# Substitutions in a nanobody against ribosomal protein bS6

Target, the bacterial small ribosomal subunit protein bS6: MNKYELTVILEGKATAAKKKSVLETLEKSIKLLEGKIEKTEDWGVKELFHEIRKVKEGLYLHMPFELLAKSIKPLEIKLKAEENILRYLIVRTEAQK

Starting nanobody: EVQLVESGGGLVQPGGSLRLSCAASGFTIIDYLMSWVRQAPGKGLEWIGRILGDFYKRYNPSLESLVTISRDNSKNTLYLQMNSLRAEDTATYYCARIDVIGSSGPPSGRSYWGQGTTVTVSS

Predicted complex (target, then binder):
């Protein structure tokens, strides 16, 4: 079991029902892959700023989770199939060289 | 060849500010997960913050009020602004291109680290 962080971005105007549906799908998917969600965090609608880029908005959901490394690819297949997820990022939790 | 070269370290007084630079070559920094990481003497690695394109930027919560990560895409350079520096911020600071485990867009690959730049905070 490795420790990861999943960040997903939905449209900024996502309804409460859409958010709930996405979260339930993600929790179910990780559980079926024998993973463990540590917690689910709603980071709200955020502006994305870069020193030279336009403001963008999205609803950010963040989940520290544990999963076997071999199960990451199956998880990605489910993430890519979810129409309501605009973007996602999976990283390891700790810094490593 | 992928290279990351940190600069801007040195001696600074407590309460001071410092901006570190990371010049990247062999790839375009906006396309990859980039991170600042530090290592105090005798300590493990501590991530400072990570940035990917226009949509992801996250700081270590313990450092978020003290640091800002920015980019200059025309110079392919990543920056770390540090304010209100303390003795415990004495460390070697690394710029890194971090392997992305999974994502909707950017390519995956091996991680690359610079040689680091040393910051000493001392009165």
């Amino acid at each position: 079991m490795n420790k990861y962080e999943l960040t997903v971005i939905l449209e900024g105007k996502a309804t409460a029902a859409k958010k709930k549906s996405v979260l339930e799908t993600l929790e179910k998917s990780i559980k079926l892959l024998e993973g463990k969600i540590e917690k689910t965090e709603d980071w709200g609608v955020k502006e994305l700023f870069h020193e030279i880029r336009k403001v963008k908005e999205g609803l950010y959901l963040h989940m520290p989770f544990e999963l076997l490394a071999k199960s990451i690819k199956p998880l990605e297949i489910k993430l890519k199939a979810e129409e309501n997820i605009l973007r996602y990022l999976i990283v390891r939790t700790e810094a490593q060289k | 060849e992928v290279q990351l070269v940190e600069s801007g370290g040195g001696l600074v007084q407590p309460g001071g500010s410092l901006r570190l630079s990371c010049a990247a070559s062999g790839f375009t920094i906006i396309d990859y997960l980039m991170s600042w990481v530090r290592q105090a003497p005798g300590k493990g690695l501590e991530w400072i913050g990570r940035i990917l394109g226009d949509f992801y930027k996250r700081y270590n919560p313990s450092l978020e009020s003290l640091v800002t990560i920015s980019r200059d895409n025309s110079k392919n350079t990543l920056y770390l602004q540090m304010n209100s520096l303390r003795a415990e911020d004495t460390a070697t600071y690394y710029c890194a291109r971090i392997d992305v485990i999974g994502s909707s867009g950017p390519p995956s690959g091996r991680s690359y680290w610079g040689q680091g730049t040393t910051v000493t905070v001392s009165s």

The site centred on the target's β-sheet and adjoining loops. The binder's CDR3 paired with the strand carrying target Y88 and I90, while CDR2 lay across the sheet face around target L89.

All structures and binding changes were computed, not measured. Numbering is sequential along each chain, without an antibody scheme, and every substitution was in the binder. Each variant was compared with the reference, the best design up to that point.

## D to H at position 54

D54, in CDR2, had no steady target contact. The variant was predicted to bind about as well as the reference, which stayed in place. H54 rested against target F49, apparently adding too little to matter.

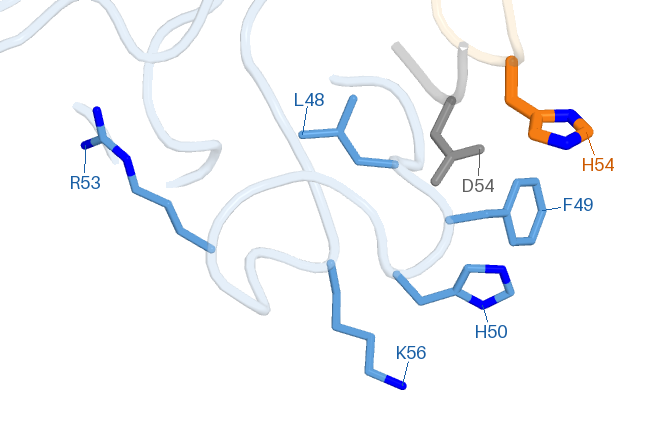
D to H at position 54 (old side chain gray, new orange), with target L48, F49, H50, R53 and K56 in blue. Throughout, dashed lines are the polar contacts of just the one model drawn; the discussion ignores those that don't recur across predictions.

## F to W at position 55

F55 packed against target I9 and R87, and its backbone hydrogen-bonded to target Y60. With tryptophan there, predicted affinity rose, and the variant became the reference. W55 kept those contacts and added target Y88 and L89, so the larger ring probably covered the sheet more fully.

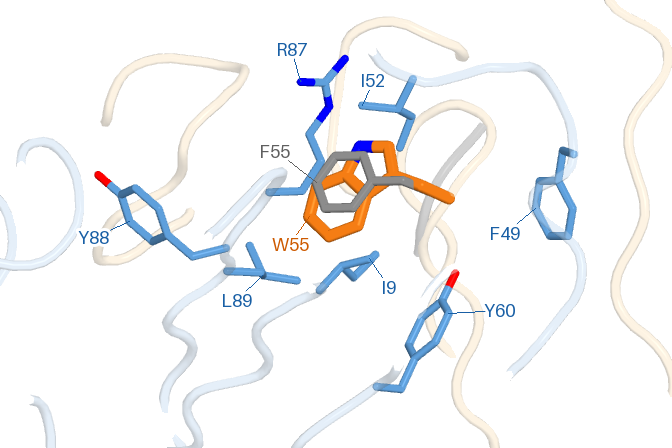
F to W at position 55, with target I9, Y60, R87, Y88 and L89.

## G to D at position 53

G53 only grazed target F49. The substitution was predicted to be highly unfavorable for binding and was dropped. The variant could not be placed reliably on the target, leaving no contacts to interpret. The loop may need glycine's small size or backbone freedom.

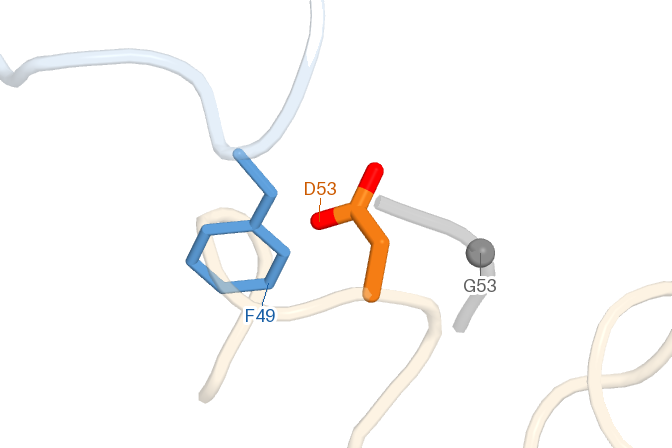
G to D at position 53, overlaid on the reference pose beside target F49.

## S to I at position 104

S104, in CDR3, lay against target R87 and Y88, hydrogen-bonding to the Y88 backbone through both its backbone and its side chain. After the substitution, the modelled complex was far less stable, so serine stayed. No dependable binding arrangement emerged. Losing the hydroxyl and adding branched bulk may have disrupted the strand pairing.

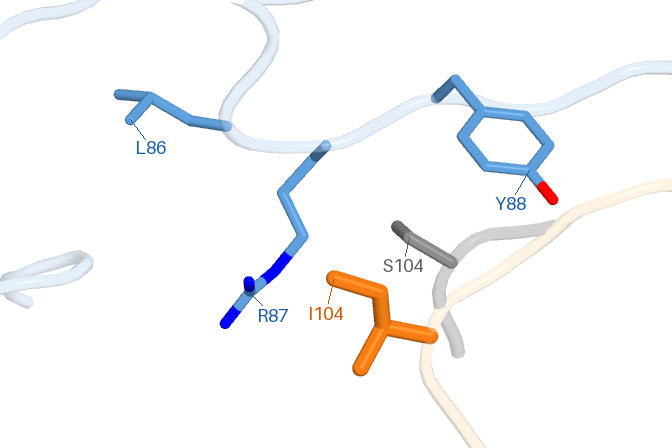
S to I at position 104, overlaid on the reference pose with target L86, R87 and Y88.

## R to H at position 58 and D to E at position 99

R58 formed a salt bridge with target E5 and touched target W43 and H62, while D99 had no steady partner. Predicted recognition of the target improved, and both substitutions were carried forward. H58 kept the two ring contacts without the salt bridge, and E99 brushed target V91. A compact ring may suit that aromatic patch, but neither substitution was tested alone.

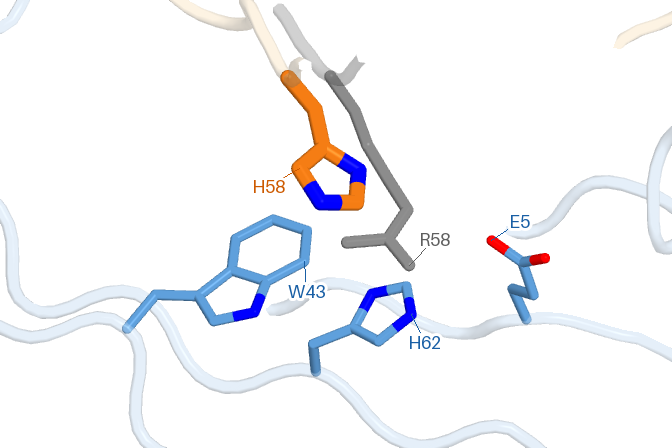
R to H at position 58, with target E5, W43 and H62.

## L to I at position 52

L52 rested on target L89. Computed binding was essentially unaltered, and leucine was retained. I52 made no steady contact, suggesting that this small hydrophobic interaction contributed little.

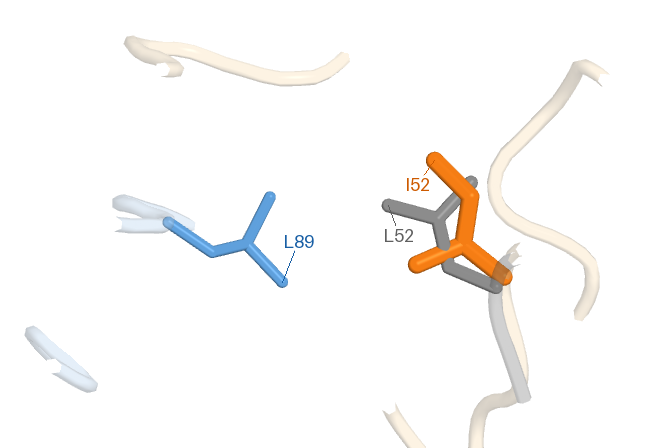
L to I at position 52, with target L89.

## E to R at position 99

E99 scarcely reached target V91. The variant was predicted to be about as effective a binder as the reference and did not replace it. R99 made the same marginal contact, so charge here seemed unimportant.

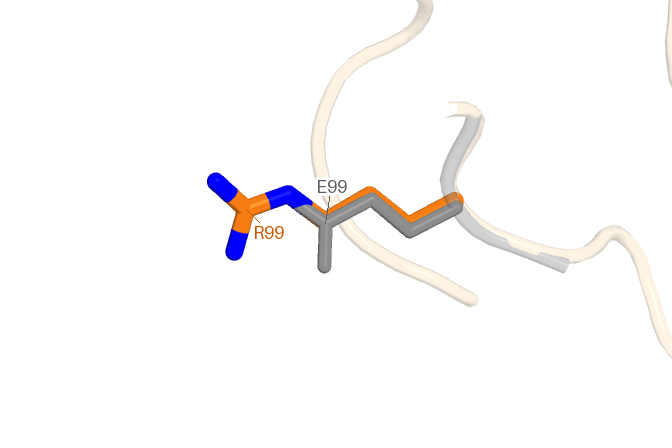
E to R at position 99, with no target residue near enough to draw.

## S to N at position 35 and G to M at position 102

S35, in CDR1, had no steady contact, whereas G102 shared a backbone hydrogen bond with target I90. With both substitutions, predicted affinity fell sharply, and neither was kept. N35 gained no partner. M102 kept the bond and pressed against target I72, K73, E76 and I90, while binder S103 lost its hydrogen bond to E76. Methionine may have crowded the target helix, though an effect of N35 within the nanobody remained possible.

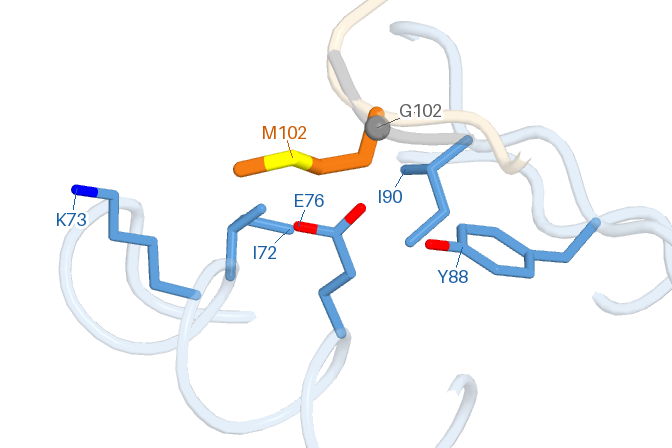
G to M at position 102, with target I72, K73, E76, Y88 and I90.

## W to V at position 55

In the reference, W55 contacted target I9, R87 and L89 and bonded through its backbone to target Y60. Valine was predicted to be unfavorable for binding, so tryptophan stayed. V55 instead met target W43, K46 and Y60, without the hydrogen bond. It was probably too small to hold the place that either aromatic ring had filled.

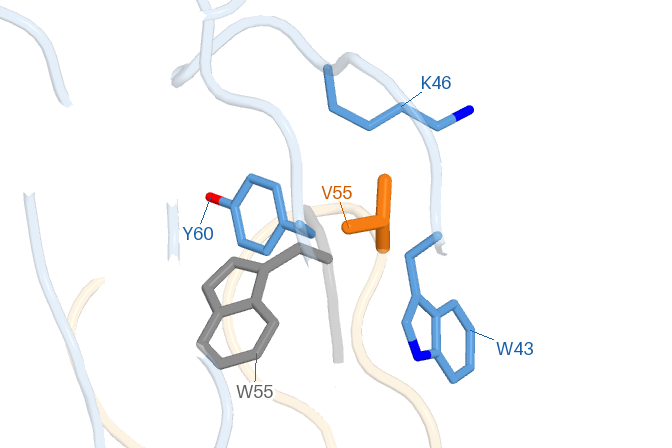
W to V at position 55, with the old binder overlaid on the new pose near target W43, K46 and Y60.

## H to F at position 58 and V to F at position 100

H58 lay against target W43 and H62, and V100 against target L89. The modelled complex became much less stable, and the pair was discarded. Both phenylalanines kept the same partners, so the contacts did not explain the loss. Reduced polarity at 58 or excess bulk at 100 could have contributed.

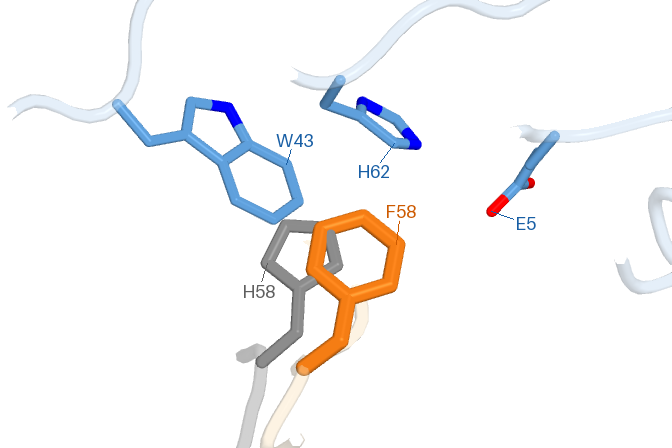
H to F at position 58, with target E5, W43 and H62.

## D to W at position 54

D54 now skimmed target L48, F49 and H50. Predicted recognition improved with tryptophan, and this variant became the reference. W54 packed against both F49 and H50. Its broad ring probably buried more of this target loop than histidine, which had engaged only F49.

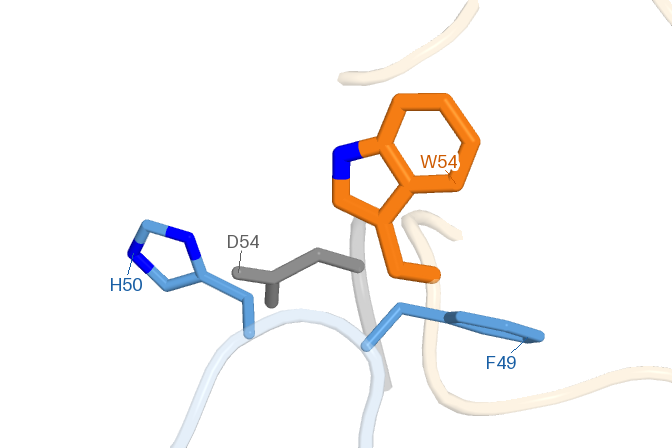
D to W at position 54, with target F49 and H50.

## V to L at position 100

V100 sat against target L89. After the substitution, computed binding was reduced, and valine was kept. L100 made only glancing contact with target L89, I90 and V91, suggesting that the shorter, β-branched side chain fitted more snugly.

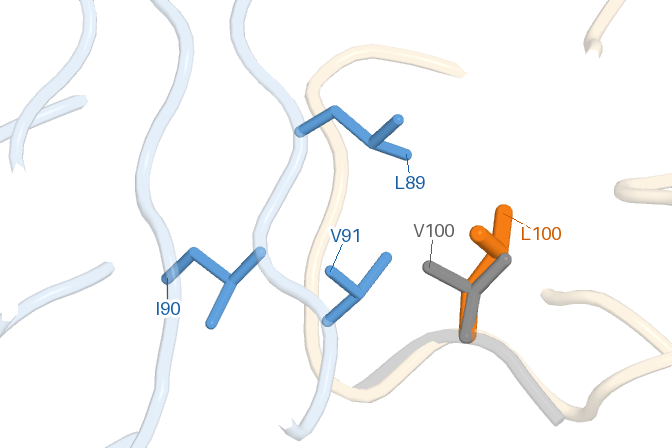
V to L at position 100, with target L89, I90 and V91.

## R to Y at position 50 and L to T at position 52

R50 formed a salt bridge with target E5, touched target V91 and hydrogen-bonded to the backbones of target R92 and T93. L52 contacted target L89. The variant was predicted to be a far weaker binder and was set aside. Y50 kept only the R92 bond and T52 had no steady contact, although binder Y56 gained target W43. Losing polar bonds and hydrophobic packing together probably accounted for the drop.

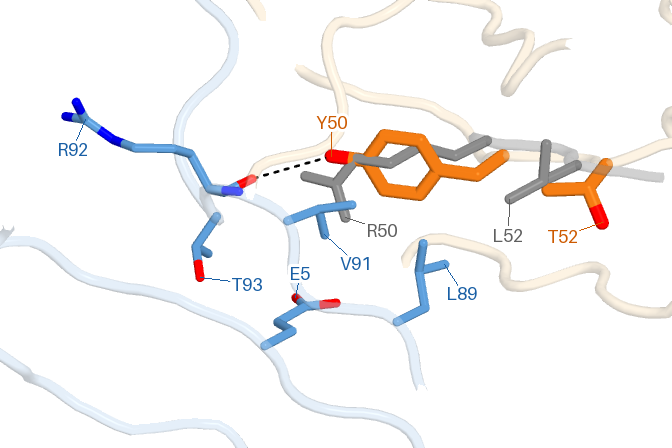
R to Y at position 50 and L to T at position 52, with target E5, L89, V91, R92 and T93.

## S to W at position 103

S103 hydrogen-bonded through its backbone to target E76 and Y88. With tryptophan, predicted affinity held roughly level, leaving the reference unchanged. W103 kept both bonds and reached target L89. The position was probably tolerant because its backbone made the bonds.

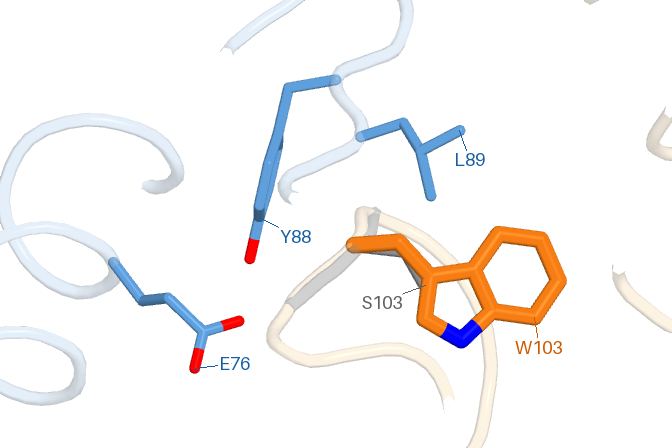
S to W at position 103, with target E76, Y88 and L89.

## W to D at position 54 and G to A at position 102

W54 covered target F49 and H50, and G102 paired with the backbone of target I90. The combination was predicted to be about neutral for binding and was not adopted. D54 only grazed target L48 and F49, while A102 kept the backbone bond and packed against target E76 and I90. Binder S103 lost its bond to E76, and binder W113 gained one to the backbone of target Q96. Since W54 had outperformed aspartate, alanine may have offset its removal, but alanine was never tested alone.

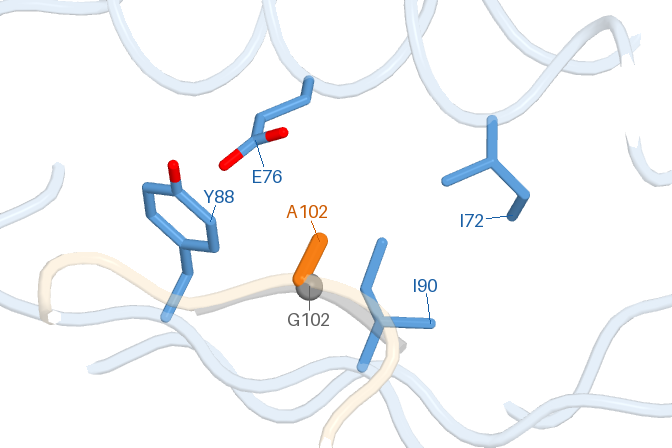
G to A at position 102, with target I72, E76, Y88 and I90.

## R to Y at position 50

R50, which engaged target E5, V91, R92 and T93, was here replaced by itself. Predicted binding was reduced, so arginine stayed. Y50 just reached target A95, and binder framework residues V37 and L45 lost their contacts with A95, L45 also losing target Q96. Tyrosine likely could not replace arginine's charge and multiple hydrogen-bond donors. The milder loss suggested that T52 had added to the damage in the paired variant.

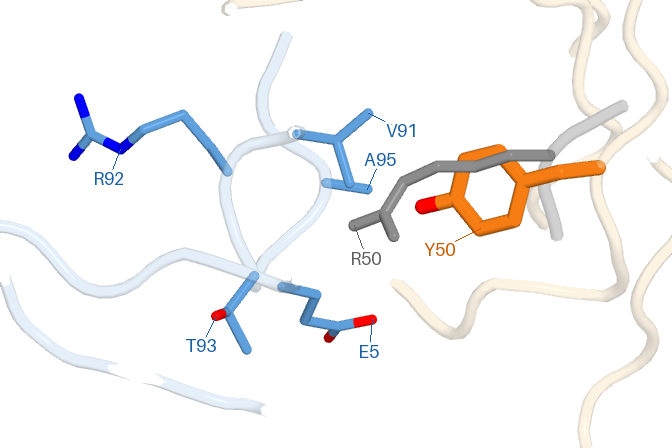
R to Y at position 50, with target E5, V91, R92, T93 and A95.

## The resulting design and the target's preferences

Best design overall: EVQLVESGGGLVQPGGSLRLSCAASGFTIIDYLMSWVRQAPGKGLEWIGRILGWWYKHYNPSLESLVTISRDNSKNTLYLQMNSLRAEDTATYYCARIEVIGSSGPPSGRSYWGQGTTVTVSS

It carried D to W at position 54, F to W at position 55, R to H at position 58 and D to E at position 99. It was predicted to bind far better than the starting nanobody, with moderate confidence in the modelled interface.

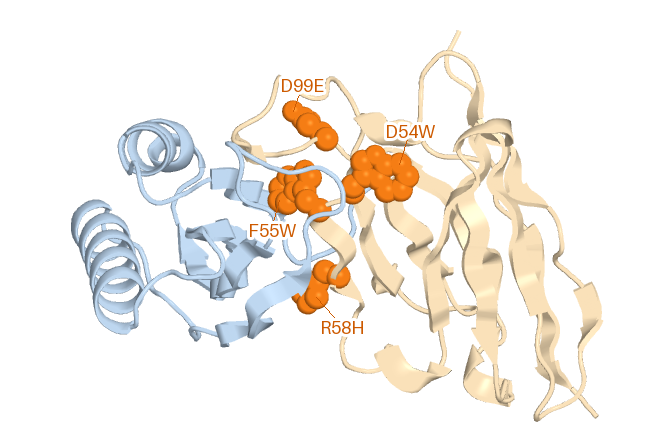
The whole final complex, with the target pale blue, the binder pale orange and side chains differing from the start as orange spheres.

The predictions favored a CDR3 whose backbone, from I101 to S104, paired with target Y88 and I90. This went with a compact valine at 100, a small residue at 102 and serine at 104, while positions 99 and 103 tolerated the changes tested singly.

In CDR2, they favored large aromatic rings at 54, against target F49 and H50, and at 55, against target I9, R87 and L89. They also favored arginine at 50 for target E5 and the nearby backbone. Histidine at 58, which hydrogen-bonded to E5 in the final model, was supported only in combination with E99.

They argued against aspartate at 53, isoleucine at 104, valine at 55, leucine at 100 and tyrosine at 50, especially with T52, as well as the pairs N35 with M102 and F58 with F100.